Design review of a nanobody against a PemK/MazF family toxin

The starting design was a 117-residue nanobody with no dependable predicted position on its target, a type II toxin-antitoxin system PemK/MazF family toxin from Euryarchaeota. Every structure and outcome here came from computation, not from an assay.

Target sequence: MPMGRYVSGDVVLASVRIGGTGEWKVRPAVVVTAGENGSLLVCPVSSKPPSDTPSVPLSIDDFARGGLDLFQESYVLTAYPFTVRPAGVVAKKGSLLPETVAAIRGAVPAAHQPRERRSRRRR

Starting nanobody: QVQLQESGGGLVQPGGSLRLSCAASGSISSIYDMGWYRQAPGKQREPVAISSSDGSLKYAEPVKGRFTISRDNAQNKVYLQMNSLKPEDTAVYYCWLFDGRTWHDSWGQGTQVTVSS

Predicted structure:
Amino acid sequence: MPMGRYVSGDVVLASVRIGGTGEWKVRPAVVVTAGENGSLLVCPVSSKPPSDTPSVPLSIDDFARGGLDLFQESYVLTAYPFTVRPAGVVAKKGSLLPETVAAIRGAVPAAHQPRERRSRRRR
Amino acid sequence: QVQLQESGGGLVQPGGSLRLSCAASGSISSIYDMGWYRQAPGKQREPVAISSSDGSLKYAEPVKGRFTISRDNAQNKVYLQMNSLKPEDTAVYYCWLFDGRTWHDSWGQGTQVTVSS
């Protein structure tokens, strides 16, 4: 996989290892932030609603592009985002509408969000 | 749900070729992403070649130009043609499938490929 051009709101499949067990799984995830070093901050997507953690529901109506094979509600798990390198991305499944991305970003704890990714260039 | 069975592994000399085959149970759907991962001794499992549901093909950098993934939906199979094999290709190779309807992945049991000098 070449160094990809993934952006906030992309929905990807990524290869992850579950805990410390060593079992690999491919999980859908929403890109919350694409860092300048190529690292991607992502929130995993689950088909099961979580019982006691924050989530944002996701349906076909939230996709700007793609997502056509999503036929039931899914849940973006926003409490514990994690970092994926572009090489760990298996496939891109679509991208979300801006308002859905904003809702997801707003639900991610502030400790995981870049303070000012665009730096102070606004001055 | 979908069960996967690999075949075609074995012992081969450097520079040789093998063709891995993976048979899937049930009907193959065009919404499946399918592919091959491998795990060398003492290393983490890594992707090798992916045939995405949209028709695109992706290869890990070390295998580009040497390995070719293909699939035959009518026969419920996916293949990995491995040419110009090197000792570092020695691994257990796993067939993999992602079902876009259920958002689940499935893995085969693995087939050993050994490239010995």

Each variant was made from the incumbent, the best nanobody up to that point. Residues are numbered sequentially along each chain, not by an antibody scheme.

Against the target, the variant with serine 52 to threonine and aspartate 105 to leucine was predicted to perform worse than the starting design. The swaps lay in CDR2 and CDR3, respectively. Neither design could be placed reliably, so no contacts explained the decline.

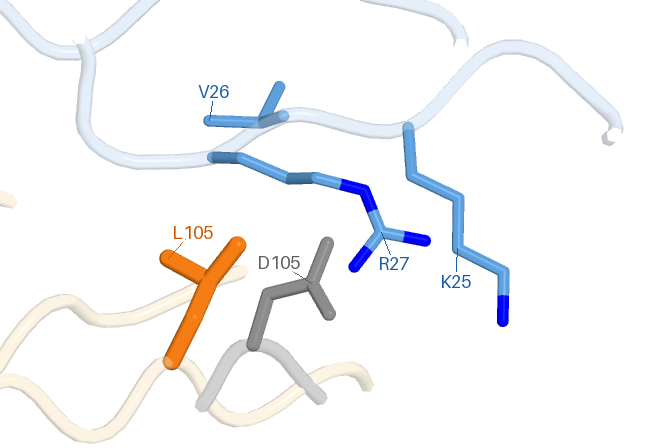
Aspartate 105 to leucine, with the old side chain gray, the new one orange, and target Lys25, Val26 and Arg27 blue. Throughout, dashed lines are the polar contacts of just the one model drawn; only those that persist from model to model count as bonds in the text.

With glycine 100 to asparagine and aspartate 105 to glutamate, both in CDR3, computed affinity improved greatly, and this variant became the incumbent. A defined complex emerged: Asn100 hydrogen-bonded to target Lys93, while Glu105 lay against target Val26 and hydrogen-bonded to its backbone. Both the added amide and the longer acid may have helped, but neither was tested alone.

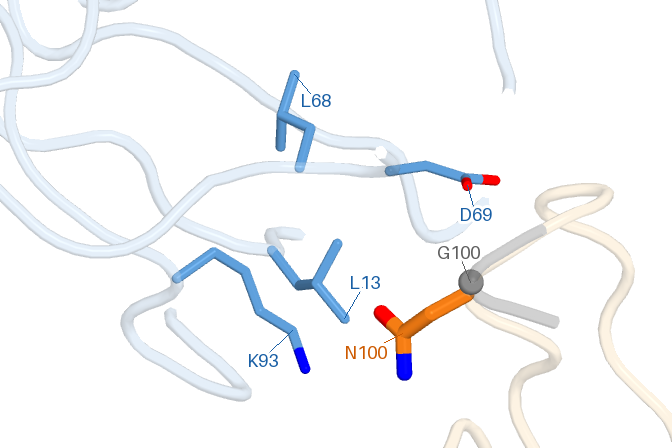
Glycine 100 to asparagine, with target Leu13, Leu68, Asp69 and Lys93.

The predicted effect of asparagine 100 to glutamate on affinity was strongly detrimental. Asn100 had bonded to target Lys93, and the variant had no clear placement. An acid might seem a natural partner for lysine, so the site probably depended on asparagine's shorter reach or neutral amide.

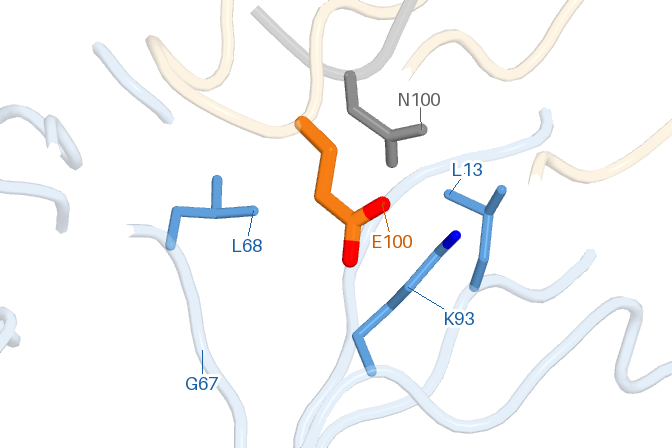
Asparagine 100 to glutamate, with target Leu13, Gly67, Leu68 and Lys93.

The variant combining aspartate 33 to glutamine in CDR1 with phenylalanine 98 to histidine in CDR3 performed far worse than the incumbent in the model. Asp33 had formed a salt bridge with target Lys93, and Phe98 had rested on target Leu13 and Val26. Either the lost charge or the more polar ring could have explained why no convincing complex remained.

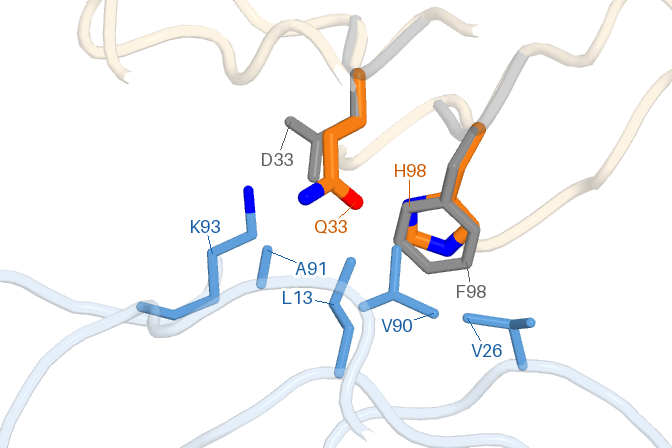
Aspartate 33 to glutamine and phenylalanine 98 to histidine, overlaid on the earlier pose, with target Leu13, Val26 and Lys93.

In silico, the aspartate 33 to glycine variant's affinity declined steeply. Glycine removed the side chain that had paired with target Lys93 and may also have loosened CDR1. The nanobody's position became uncertain.

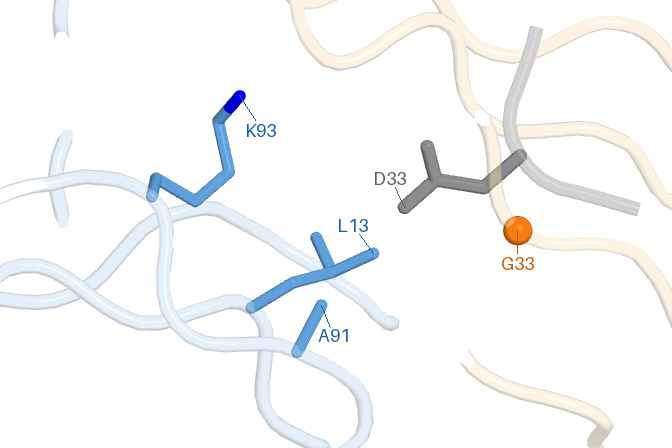
Aspartate 33 to glycine, with target Leu13, Ala91 and Lys93.

For aspartate 33 to glutamine alone, the expected effect on affinity was severely detrimental. The defined complex disappeared even with the nanobody's Phe98 intact. Glutamine can hydrogen-bond but is neutral and longer, which suggested that target Lys93 needed a compact negative partner here.

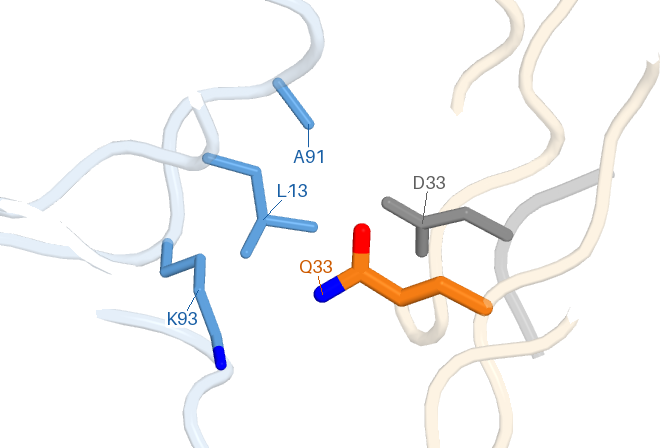
Aspartate 33 to glutamine, with target Leu13, Ala91 and Lys93.

Against the target, the variant with phenylalanine 98 to methionine and tryptophan 103 to isoleucine was predicted to perform far better, and both CDR3 swaps were carried forward. Met98 lay against target Pro28, whereas Phe98 had met target Leu13 and Val26. Ile103 kept tryptophan's contacts with target Pro28, Val45 and Ser47, and exchanged target Ser46 for Leu70.

The whole nanobody also shifted. Its Asp33 gained contact with target Leu13, its Gln44 met target Glu23, and its Tyr37 replaced Glu105 in hydrogen-bonding to the target's Val26 backbone. Its Lys58 lost a hydrogen bond to target Tyr6, and its Trp96 left target Val90. Smaller hydrophobic side chains may have allowed a better seating, though the credit could not be divided between them.

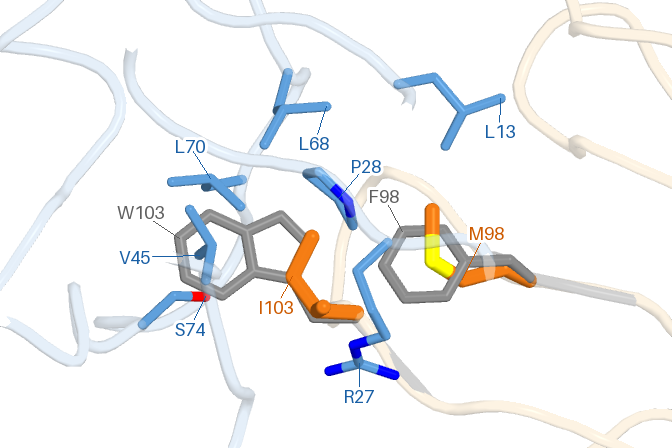
Phenylalanine 98 to methionine and tryptophan 103 to isoleucine, with the old binder overlaid on the new pose beside target Leu13, Pro28, Val45 and Leu70.

With aspartate 54 to tryptophan in CDR2, modelled affinity fell far below the incumbent's. Asp54 had only grazed target Ala91 and Lys92, yet the variant could not be positioned with confidence. Such light contacts did not explain the loss, although added bulk or the removal of an acid near lysine might have contributed.

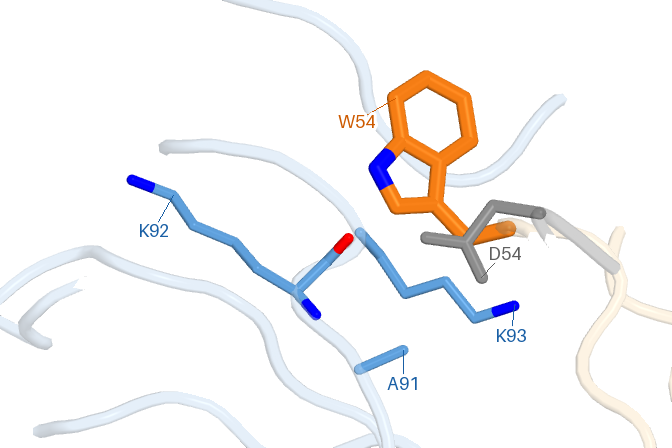
Aspartate 54 to tryptophan, overlaid on the earlier pose, with target Ala91, Lys92 and Lys93.

Together, asparagine 100 to leucine and glutamate 105 to aspartate had a strongly detrimental effect on predicted affinity. Asn100 had touched target Leu68 and bonded to target Lys93, while Glu105 had formed salt bridges with target Lys25 and Arg27. No reliable complex remained. Leucine's side chain cannot hydrogen-bond and aspartate has less reach, so either swap could have been responsible.

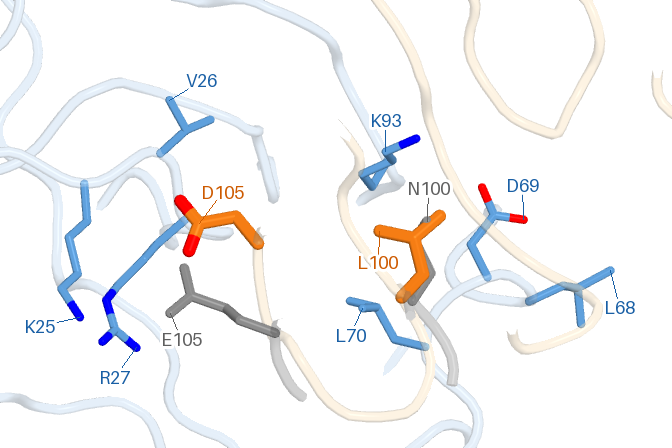
Asparagine 100 to leucine and glutamate 105 to aspartate, with target Lys25, Arg27, Leu68 and Lys93.

The CDR3 variant with arginine 101 to aspartate and histidine 104 to aspartate performed far worse than the incumbent in the prediction. Arg101 had lain against target Asp69 and Phe71. Asp101 kept the packing and backbone hydrogen bond with Phe71 but put a negative charge close to Asp69. Asp104 hydrogen-bonded to target Ser47, which histidine had only brushed, while the nanobody's Asn100 lost its bond to target Lys93. Repulsion and that lost bond plausibly outweighed the new one.

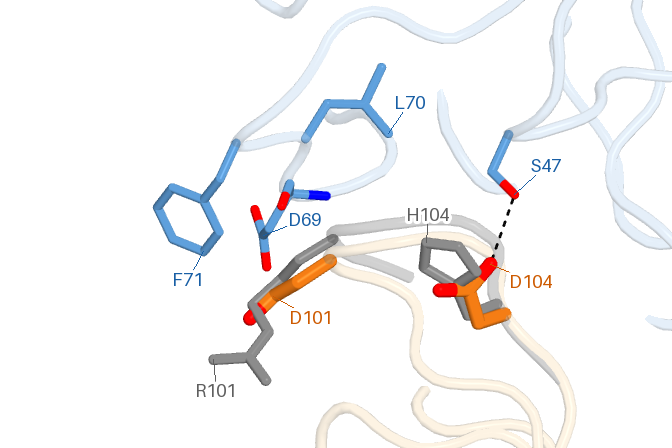
Arginine 101 to aspartate and histidine 104 to aspartate, with target Ser47, Asp69, Leu70 and Phe71.

In silico, the lysine 58 to leucine variant's affinity improved, making it the incumbent. In CDR2, Lys58 had hydrogen-bonded to the target's Ala87 backbone and touched its Val90. Leucine gave up the bond but settled across target Gly88, Val89 and Val90, a largely nonpolar stretch that probably suited it better than a charged residue.

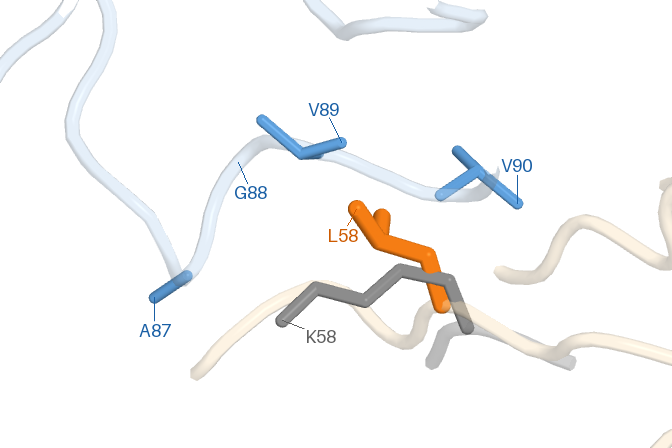
Lysine 58 to leucine, with target Ala87, Gly88, Val89 and Val90.

The computed effect of aspartate 54 to tyrosine with asparagine 100 to leucine was a large loss of affinity. One swap put a ring where Asp54 had skimmed target Ala91 and Lys92, and the other removed the amide bonded to target Lys93. The placement became unreliable, as it had with earlier changes at either position, so neither swap could be singled out.

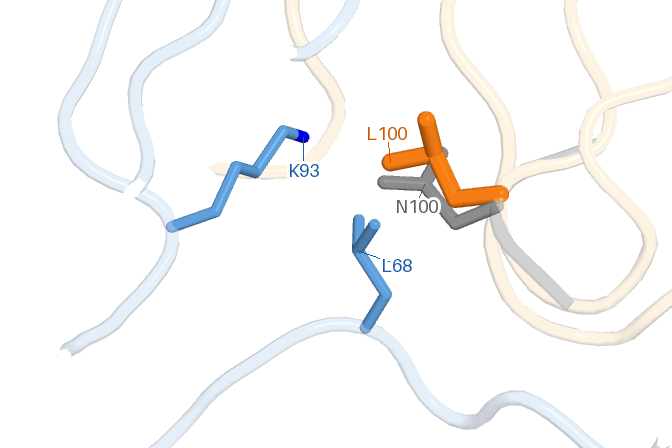
Asparagine 100 to leucine, overlaid on the earlier pose, with target Leu68 and Lys93.

Against the target, the variant with aspartate 54 to tryptophan and serine 56 to valine was predicted to fare far worse. Both original CDR2 residues had made only glancing contact, Asp54 with target Ala91 and Lys92, and Ser56 with target Val90 and Ala91. The variant had no settled position. Tryptophan alone had done this earlier, leaving valine's contribution unknown.

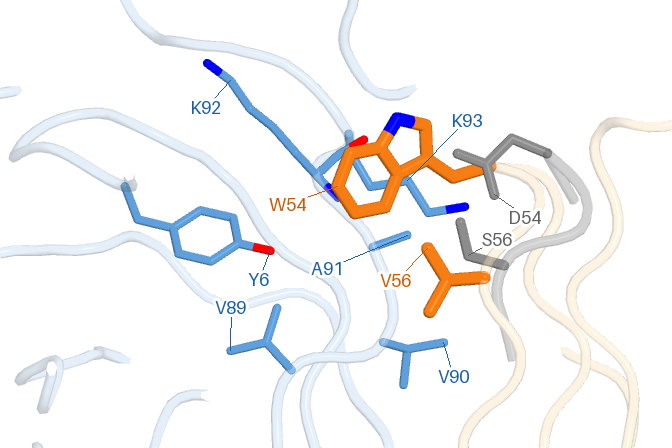
Aspartate 54 to tryptophan and serine 56 to valine, overlaid on the earlier pose, with target Val90, Ala91 and Lys92.

With histidine 104 to serine, modelled affinity was about on par with the incumbent's, and the swap was not kept. His104 had lightly touched target Ser47 and Gln72. Serine made no consistent contact, while the nanobody's Met98 gained one with target Arg27. The histidine side chain therefore seemed to contribute little.

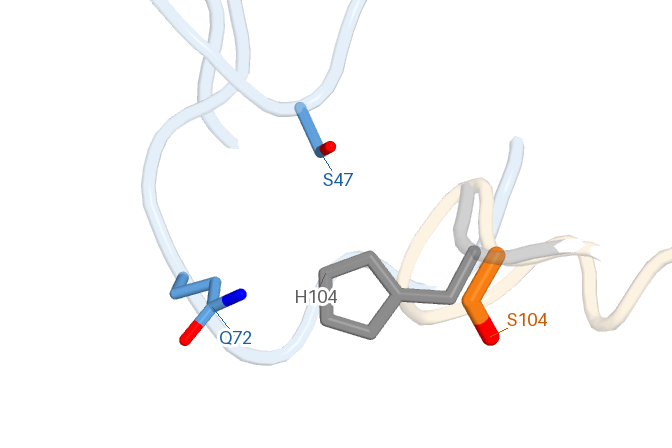
Histidine 104 to serine, with target Ser47 and Gln72.

The expected effect on affinity of aspartate 33 to tryptophan with leucine 58 to isoleucine was heavily detrimental. Asp33 had contacted target Leu13 and paired with target Lys93, and Leu58 had covered target Gly88 through Val90. The variant gave no trustworthy complex. Earlier results made the lost salt bridge the likelier cause, but isoleucine's different branching was not tested separately.

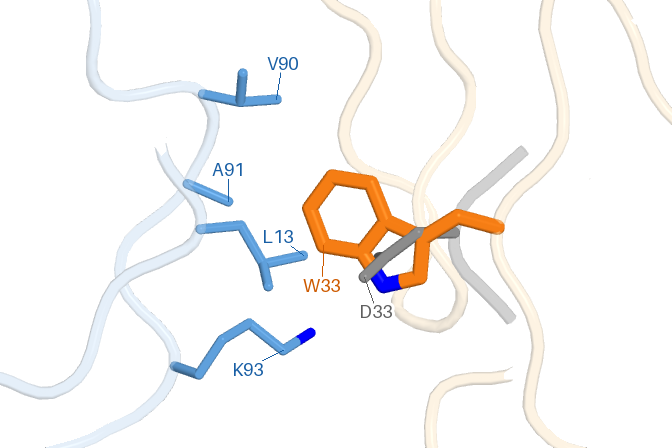
Aspartate 33 to tryptophan, with target Leu13, Val90, Ala91 and Lys93.

The variant with serine 56 to glutamate and arginine 101 to leucine performed far worse than the incumbent in the model. Glu56 reached target Met1 and Ala91, but Leu101 scarcely met target Asp69 and lost both the packing and the backbone bond with target Phe71. The nanobody's Ser52 also lost its hydrogen bond to target Lys93, and its Ile103 left target Leu70. A loosened CDR3 was a plausible explanation, though either swap could have contributed.

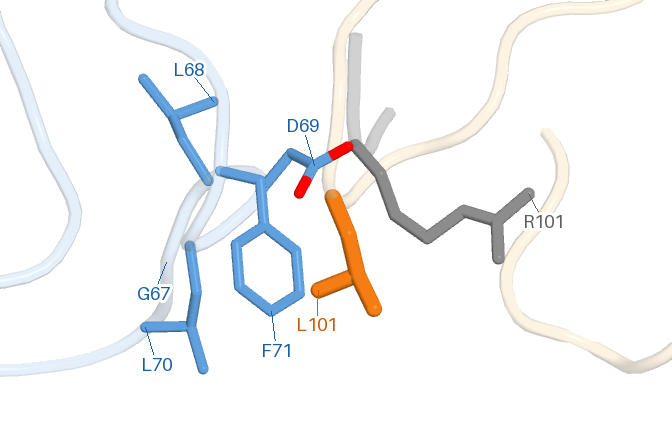
Arginine 101 to leucine, with target Leu68, Asp69, Leu70 and Phe71.

The best design overall carried lysine 58 to leucine, phenylalanine 98 to methionine, glycine 100 to asparagine, tryptophan 103 to isoleucine and aspartate 105 to glutamate. It had a confidently modelled interface and was predicted to bind far better than the start.

Final nanobody: QVQLQESGGGLVQPGGSLRLSCAASGSISSIYDMGWYRQAPGKQREPVAISSSDGSLLYAEPVKGRFTISRDNAQNKVYLQMNSLKPEDTAVYYCWLMDNRTIHESWGQGTQVTVSS

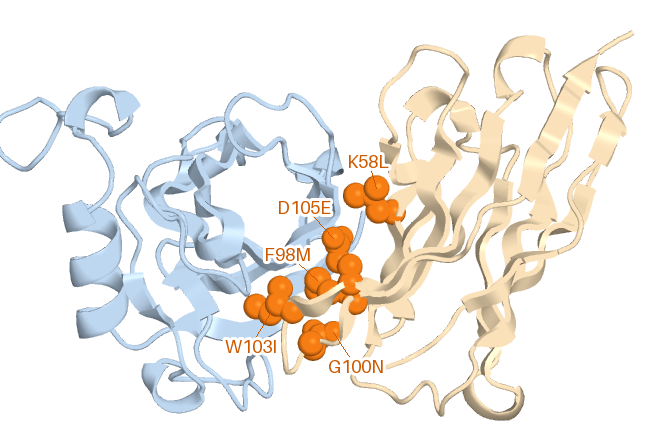
The final complex, with the target pale blue, the binder pale orange, and side chains that differ from the start as orange spheres.

The predictions favored a binder that surrounded target Lys93 with compact polar groups: an acid at 33 and an amide at 100, joined by hydrogen bonds from its Ser52 and Ser53. They also favored matched charges, with a long acid at 105 for target Lys25 and Arg27, and arginine at 101 beside target Asp69 and Phe71. The preferred hydrophobic residues were leucine at 58 for the target's Gly88 to Val90 stretch and, as a pair, methionine at 98 and isoleucine at 103 around target Pro28. The binder's framework, including Tyr37, Gln44, Arg45 and Pro47, contacted the target between Thr21 and Val26 but was never varied, while binder position 104 tolerated serine.

The predictions argued against removing the binder's acid at 33, replacing its asparagine at 100, or placing a large aromatic residue at 54. On the evidence of paired swaps only, they also discouraged shortening the acid at 105 and putting aspartate or leucine at 101.